The binder covers a mixed surface on a c-type cytochrome from Alloalcanivorax marinus, where short helices and loops present nonpolar side chains, exposed backbone and scattered aspartates.

The target sequence is: MARALPDTLPALTADADTLDRGRDLYNDNCGICHGFSALGGGVVPDLRYLDEQGHQAFPAIVAGLYADKGMPSFAGDLSLEQVKAIHKYLIKRTGDLRRELQSAP

The starting design is a 76-residue helical minibinder: SKPTREYIKLHNRLKSLPMIRRKLVAMLKYTAHLLSPEGIEIIKMTLEGIRIYYAIFLAEKRALERKFPEVKKATQ

Predicted complex (target, then binder):
């Protein structure tokens, strides 16, 4: 069953270095559960499909909001700037998927 | 260089996986009563995934070391 991408995304204001750092941080910290390179196929949801509420709560989620669902807190391991870089990377990846789906036959 | 960049990525991945494993083990050991049944199963599957991927990434790291011995200097 095809899952809908979010209708709106936060504005992406990031340079290439920030996106590279976010990609590496995502793969180091999130990829084992959520799928490396944000391509899905992990044991938990593909973060390219994060909805508006998830984007708004992203720092809280990384800090442990969903610990009861098996997602560990990274509050002691990732700075706010590192969490922002991961978030920007995910916004880029959702945009990449949207463009990919729009160009598919 | 591409081999050096890949080696650094593997090095960092091999550091982060044990950290994540320790968090998940601690959750099962000390906070299992706060976890949903689904959360417990996700943690167990992730722990198995960590075991598998750690072995894969370690093998890839060793293969790069054999083919490009100079990459070891990148993580000294």
């Amino acid at each position: 069953m095809a899952r809908a991408l979010p209708d709106t995304l936060p504005a992406l204001t990031a340079d290439a270095d920030t996106l590279d750092r976010g990609r590496d941080l995502y793969n180091d910290n999130c990829g084992i559960c959520h799928g490396f390179s944000a391509l899905g196929g992990g044991v938990v949801p593909d973060l390219r499909y994060l909805d508006e509420q998830g984007h708004q709560a992203f720092p809280a989620i990384v800090a442990g909001l969903y610990a009861d669902k098996g997602m560990p807190s990274f509050a002691g391991d990732l700075s706010l700037e590192q969490v922002k870089a991961i978030h920007k990377y995910l916004i880029k990846r959702t945009g990449d998927l949207r463009r990919e789906l729009q160009s598919a036959p | 260089s591409k081999p050096t960049r890949e080696y650094i990525k593997l090095h960092n991945r091999l550091k982060s996986l044990p950290m994540i494993r320790r968090k998940l083990v601690a959750m099962l050991k000390y906070t299992a009563h706060l976890l949903s049944p689904e959360g417990i199963e996700i943690i167990k599957m992730t722990l198995e995934g960590i075991r598998i991927y750690y072995a894969i990434f370690l093998a890839e790291k060793r293969a790069l070391e054999r083919k490009f011995p100079e990459v070891k200097k990148a993580t000294q």

All structures and outcomes here come from computation, not from experiment.

The binder's first helix runs past target Asp28, Ile32, Pro72 and Asp77, the loop after it meets target Asp68, and the second helix returns over target Gly70, Val44, Cys33 and Phe36. Each design is compared with the template, the best sequence so far, and edits always refer to the binder.

The first design is L35G/F57W. In the template, loop residue Leu35 rests against target Asp68, and second-helix Phe57 against target Phe36. The variant is predicted to lose much affinity. Trp57 still meets Phe36, but Gly35 hardly reaches Asp68. Lost packing and a floppier loop may be responsible, though the tryptophan could also contribute.

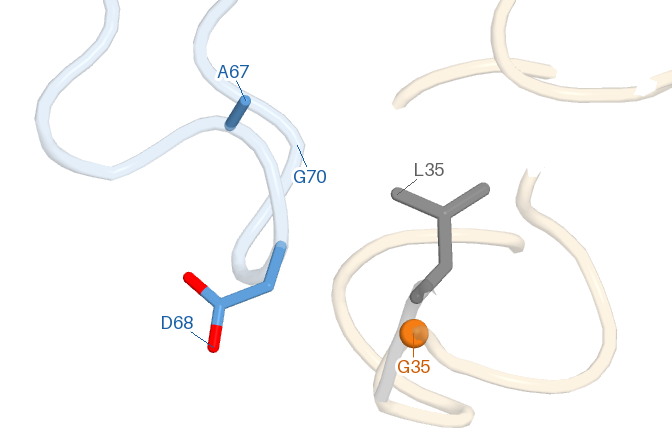
L35G beside target Ala67, Asp68 and Gly70, with the old side chain in gray, the new in orange and the target in blue. Here and below, any dashes link polar atoms that lie close in one sampled model; only those that persist from model to model count as bonds in the text.

In R13N/L24I/L35Y, binder Arg13 starts out salt-bridged to target Asp28 and touching Phe36, while Leu24 meets target Pro72 and Leu35 target Asp68. These edits are expected to hinder binding severely. No reliable bound arrangement emerges, so contacts cannot explain the result.

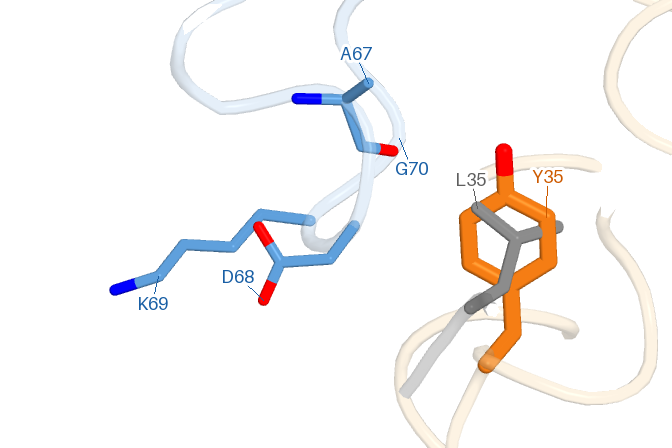
L35Y overlaid on the template's pose, near target Ala67, Asp68, Lys69 and Gly70.

M27N/G39T replaces first-helix Met27, which lies across target Ala67, Gly70 and Pro72, and second-helix Gly39, which grazes target residues 68 to 70. Swapped into the template, the pair impairs modelled binding. Asn27 hydrogen-bonds to the Gly70 backbone, but the methionine's packing disappears, as does hydrogen bonding from binder Ser36 to target Asp68. Thr39 adds little contact, so the losses probably dominate.

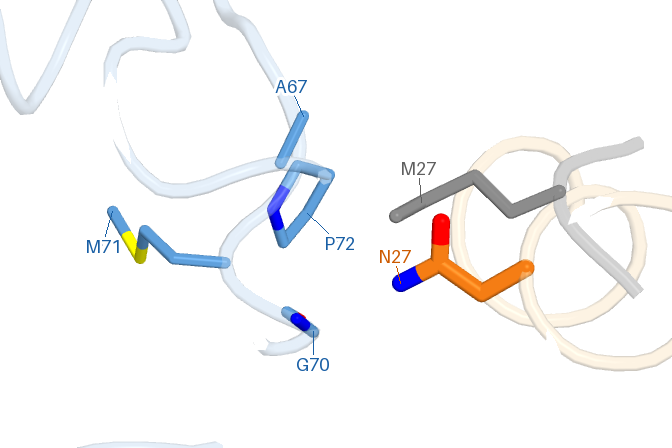
M27N among target Ala67, Gly70, Met71 and Pro72.

N12R/L35F/G39Y changes Leu35, on target Asp68, and two marginal residues, first-helix Asn12 near target Asp28 and Gly39 near target Gly70. This variant gains predicted affinity and becomes the template. Arg12 forms salt bridges with target Asp24 and Asp28, Phe35 lies on target Lys69 and Gly70, and Tyr39 covers Gly70 and hydrogen-bonds to its backbone. Arginine suits an acidic patch, and a target glycine leaves room for rings to approach, so any of the edits may contribute.

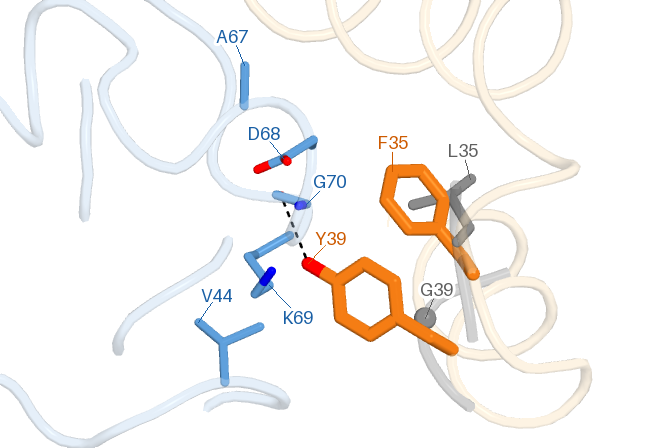
L35F/G39Y near target Val44, Asp68, Lys69 and Gly70, with the old binder overlaid on the new pose.

R12N/R13Q/S16H alters the residues around target Asp28: Arg12 and Arg13 pair with its charge, and Ser16 bonds to its backbone. For this binder, the combination strongly hinders computed binding. Gln13 hydrogen-bonds to target Asn27 and Asp28, and His16 touches Asp28, but Asn12 scarcely reaches it. Neutral groups seem a poor substitute for the salt bridges.

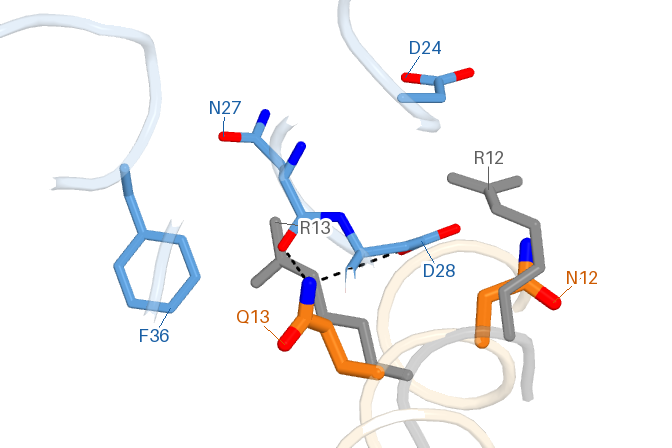
R12N/R13Q facing target Asp24, Asn27, Asp28 and Phe36.

L17Y/T31K edits Leu17 and Thr31, first-helix residues without steady target contacts in the template. The change is predicted to boost binding and is carried forward. Tyr17 reaches target Ile32, and Lys31 makes a salt bridge with target Asp68. Both longer side chains appear to span gaps to suitable partners, although their shares cannot be separated.

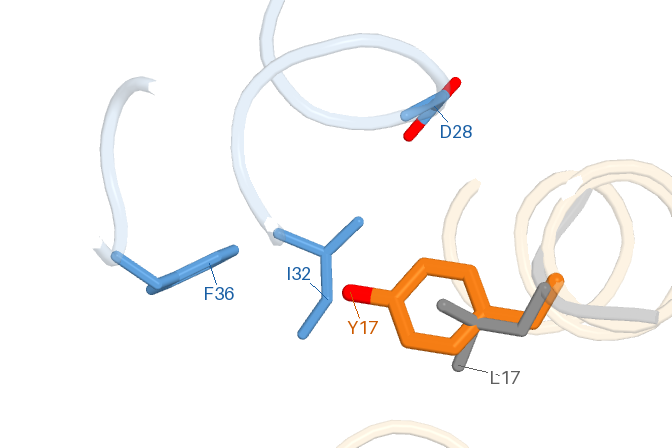
L17Y beside target Asp28, Ile32 and Phe36.

In S16E/L34V, the outgoing Ser16 bonds to the backbone of target Asp28, and Leu34 leans on target Asp68. The variant loses a great deal of modelled affinity and cannot be placed confidently on the target. Repulsion between the new glutamate and Asp28 is plausible but conjectural.

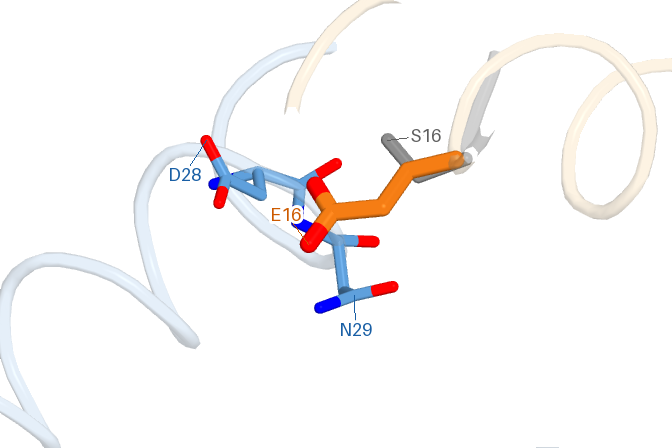
S16E overlaid on the template's pose, near target Asp28 and Asn29.

R12V/K31H/E38D replaces Arg12, paired with target Asp24 and Asp28, Lys31, paired with target Asp68, and Glu38, which skims target Gly41 and Val43. The edits are expected to hinder binding greatly. Val12 only brushes Asp28, and neither His31 nor Asp38 holds a contact. The lost salt bridges are the likeliest cause.

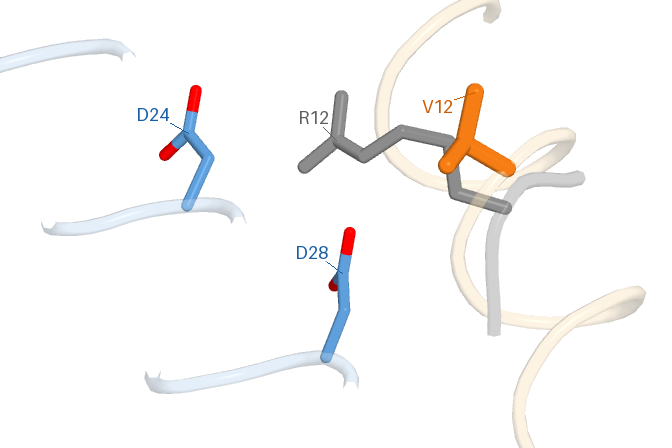
R12V opposite target Asp24 and Asp28.

R12S/M19Y/E38F changes the salt-bridging Arg12 and peripheral Glu38 along with Met19, which sits on target Phe74 and Asp77. In the template, these edits sharply impair predicted binding. The model gives no dependable complex, leaving the loss of the arginine's charge as just one possible reason.

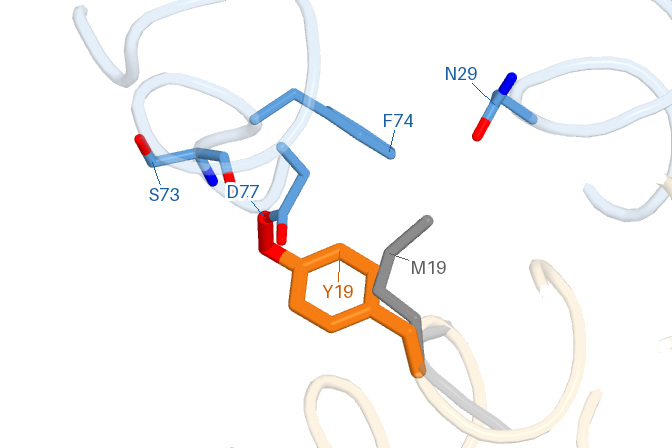
M19Y near target Asn29, Ser73, Phe74 and Asp77.

R13Q/I20L replaces Arg13, a partner of target Asp28, and Ile20, which nestles against target Asn29 and Ile32. This variant loses much of its computed affinity. Its placement is uncertain, and either the missing charge or leucine's different branching could matter.

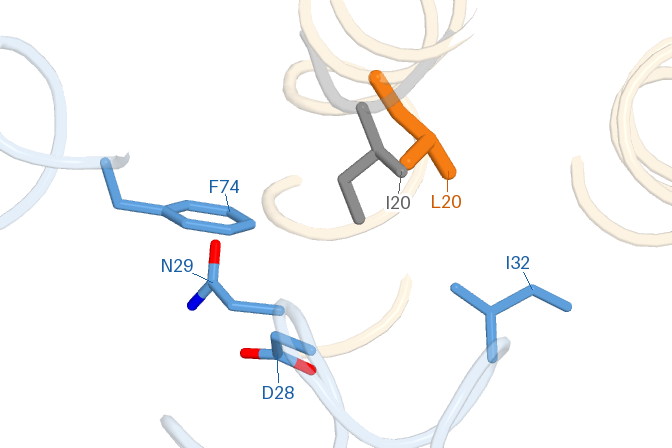
I20L overlaid on the template's pose, among target Asp28, Asn29, Ile32 and Phe74.

I20V/I42Y edits the same Ile20 and second-helix Ile42, which touches target Val43. For this binder, the pair hinders predicted binding. Tyr42 spreads over target Cys33, Val43 and Val44 and bonds to the Cys33 backbone, but binder Val20 and Tyr17 both lose target Ile32. Uncovering that nonpolar residue may outweigh the new contacts.

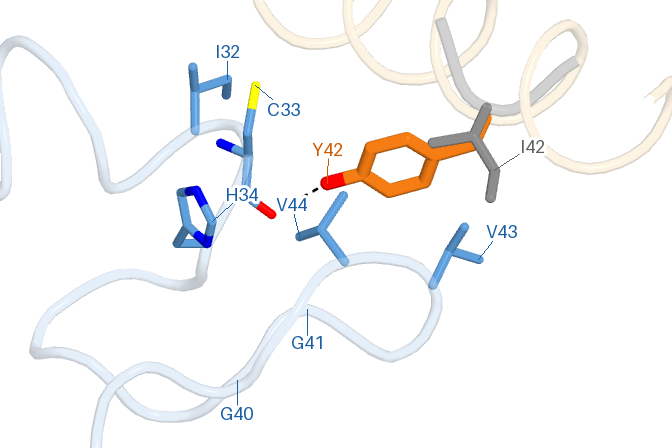
I42Y with target Ile32, Cys33, Val43, Val44 and their neighbours.

M27A/K31R/F35T replaces Met27 on target Gly70 and Pro72, Lys31 on target Asp68, and Phe35 on target Lys69 and Gly70. The change badly impairs modelled binding. Thr35 touches Lys69 and bonds to the Asp68 backbone, but Ala27 falls short of the target, Arg31 makes no salt bridge, and binder Tyr39 leaves Gly70. Lost coverage of Gly70 probably matters, and keeping a charge evidently need not preserve its pairing.

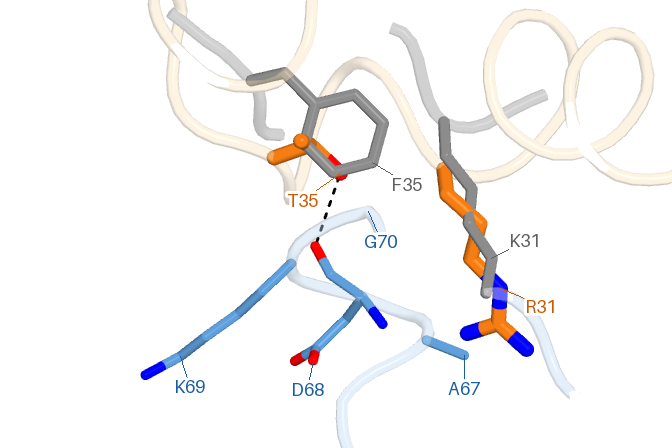
K31R/F35T beside target Ala67, Asp68, Lys69 and Gly70.

M19A/I20L changes adjacent binder residues, Met19 over target Phe74 and Asp77 and Ile20 over target Asn29 and Ile32. The variant is predicted to lose affinity heavily, and no trustworthy pose results. Both designs containing Leu20 fare this way, which casts suspicion on it, but neither tests it alone.

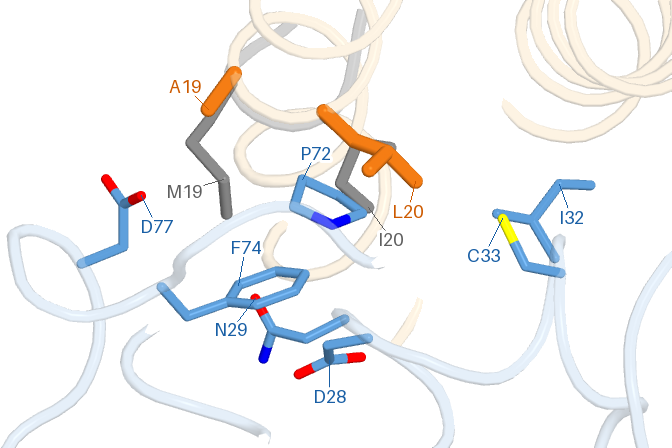
M19A/I20L near target Asn29, Ile32, Phe74 and Asp77.

R12N/M27R/F35L restores the starting residues in place of Arg12, at target Asp24 and Asp28, and Phe35, at target Lys69 and Gly70. It also replaces Met27, on target Gly70 and Pro72. These edits are computed to hinder binding severely. With no settled complex to inspect, one can only suspect the lost salt bridges or the charge introduced at a packing site.

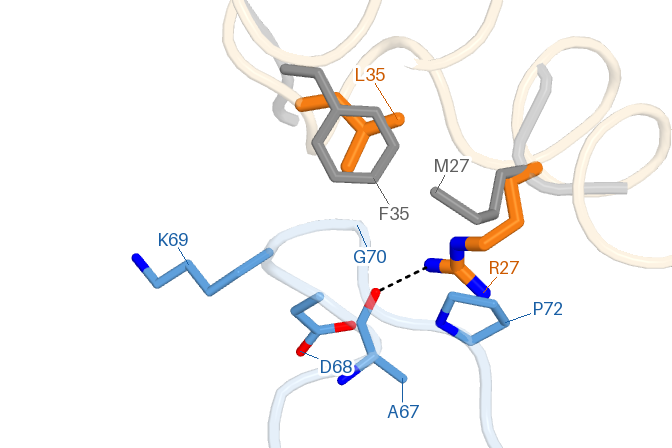
M27R/F35L near target Asp68, Lys69, Gly70 and Pro72.

E38K/Y53Q edits the second helix, where Glu38 grazes target Gly41 and Val43 and Tyr53 touches target Ile32. Swapped into the template, it leaves predicted binding about the same and is not kept. Neither new residue holds a contact. Both positions seem peripheral, perhaps because binder Tyr17 and Ile20 already cover Ile32.

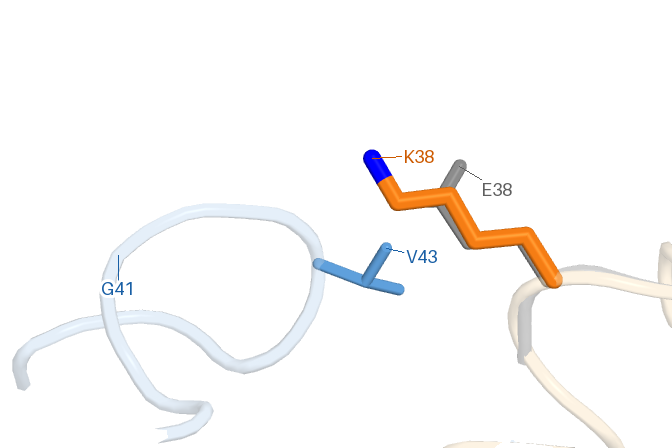
E38K near target Gly41 and Val43.

M19K/L34H replaces Met19, against target Phe74 and Asp77, and Leu34, against target Asp68. This variant suffers a large loss of expected affinity. Lys19 and His34 make only glancing contact with their respective aspartates. Packing is apparently given up with no salt bridge in return, so a nearby acid does not guarantee a partner for lysine.

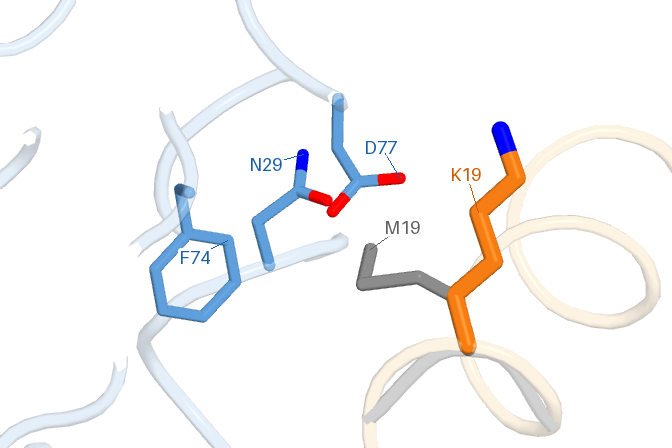
M19K beside target Asn29, Phe74 and Asp77.

I42F/T46V changes successive turns of the second helix, where Ile42 meets target Val43 and Thr46 just reaches target Ile32 and Cys33. For this binder, the pair helps modelled binding and is kept. Phe42 covers target Cys33, Val43 and Val44, Val46 settles on Ile32 and Cys33, and binder Tyr39 gains Val44. A broader ring, together with a methyl in place of threonine's hydroxyl, probably fits this nonpolar patch better.

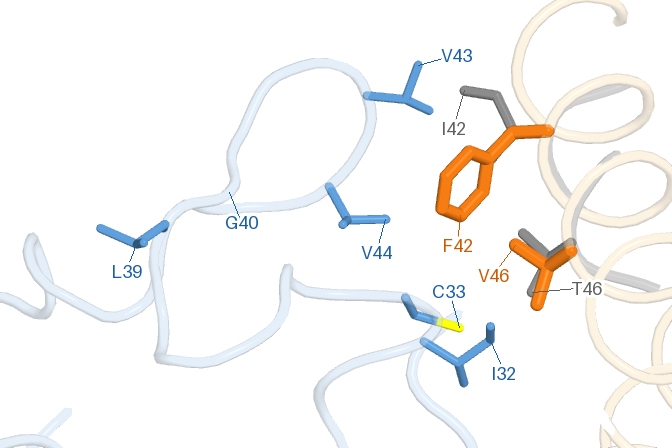
I42F/T46V against target Ile32, Cys33, Val43 and Val44.

The best design overall carries N12R/L17Y/T31K/L35F/G39Y/I42F/T46V. It has a confidently modelled interface and is predicted to bind far better than the start.

Its sequence is: SKPTREYIKLHRRLKSYPMIRRKLVAMLKYKAHLFSPEYIEFIKMVLEGIRIYYAIFLAEKRALERKFPEVKKATQ

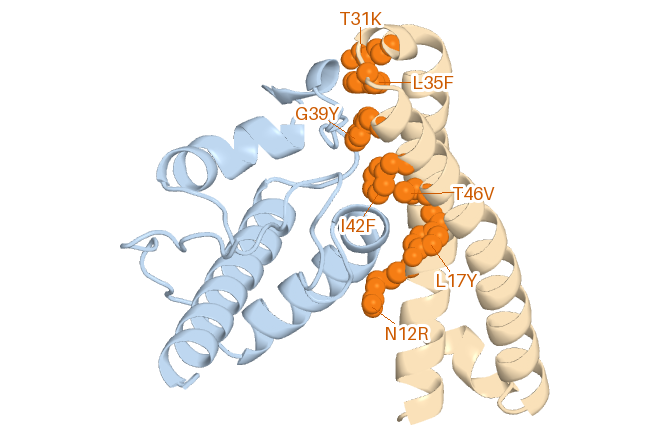
The final complex, with the target pale blue, the binder pale orange and the side chains that differ from the start as orange spheres.

Against this target, the predictions favor positive charges that actually reach an aspartate: binder Arg12 and Arg13 at the target's Asp24 and Asp28 patch, Lys31 at target Asp68, and the unedited Lys23 at target Asp77. They also favor close packing, with binder Tyr17, Ile20 and Val46 around target Ile32, Phe42 over target Val43 and Val44, and Met27, Phe35 and Tyr39 around target Gly70. Binder Met19 and Leu34 appear best left nonpolar despite their acidic neighbours, and Ser16 best left small and able to hydrogen-bond, while positions 38 and 53 look tolerant.

Because the edits come in groups, each of these preferences is an inference. Together they argue against removing the binder's salt bridges, placing an acid beside target Asp28, reshaping binder Ile20, or shrinking the side chains that cover target Gly70.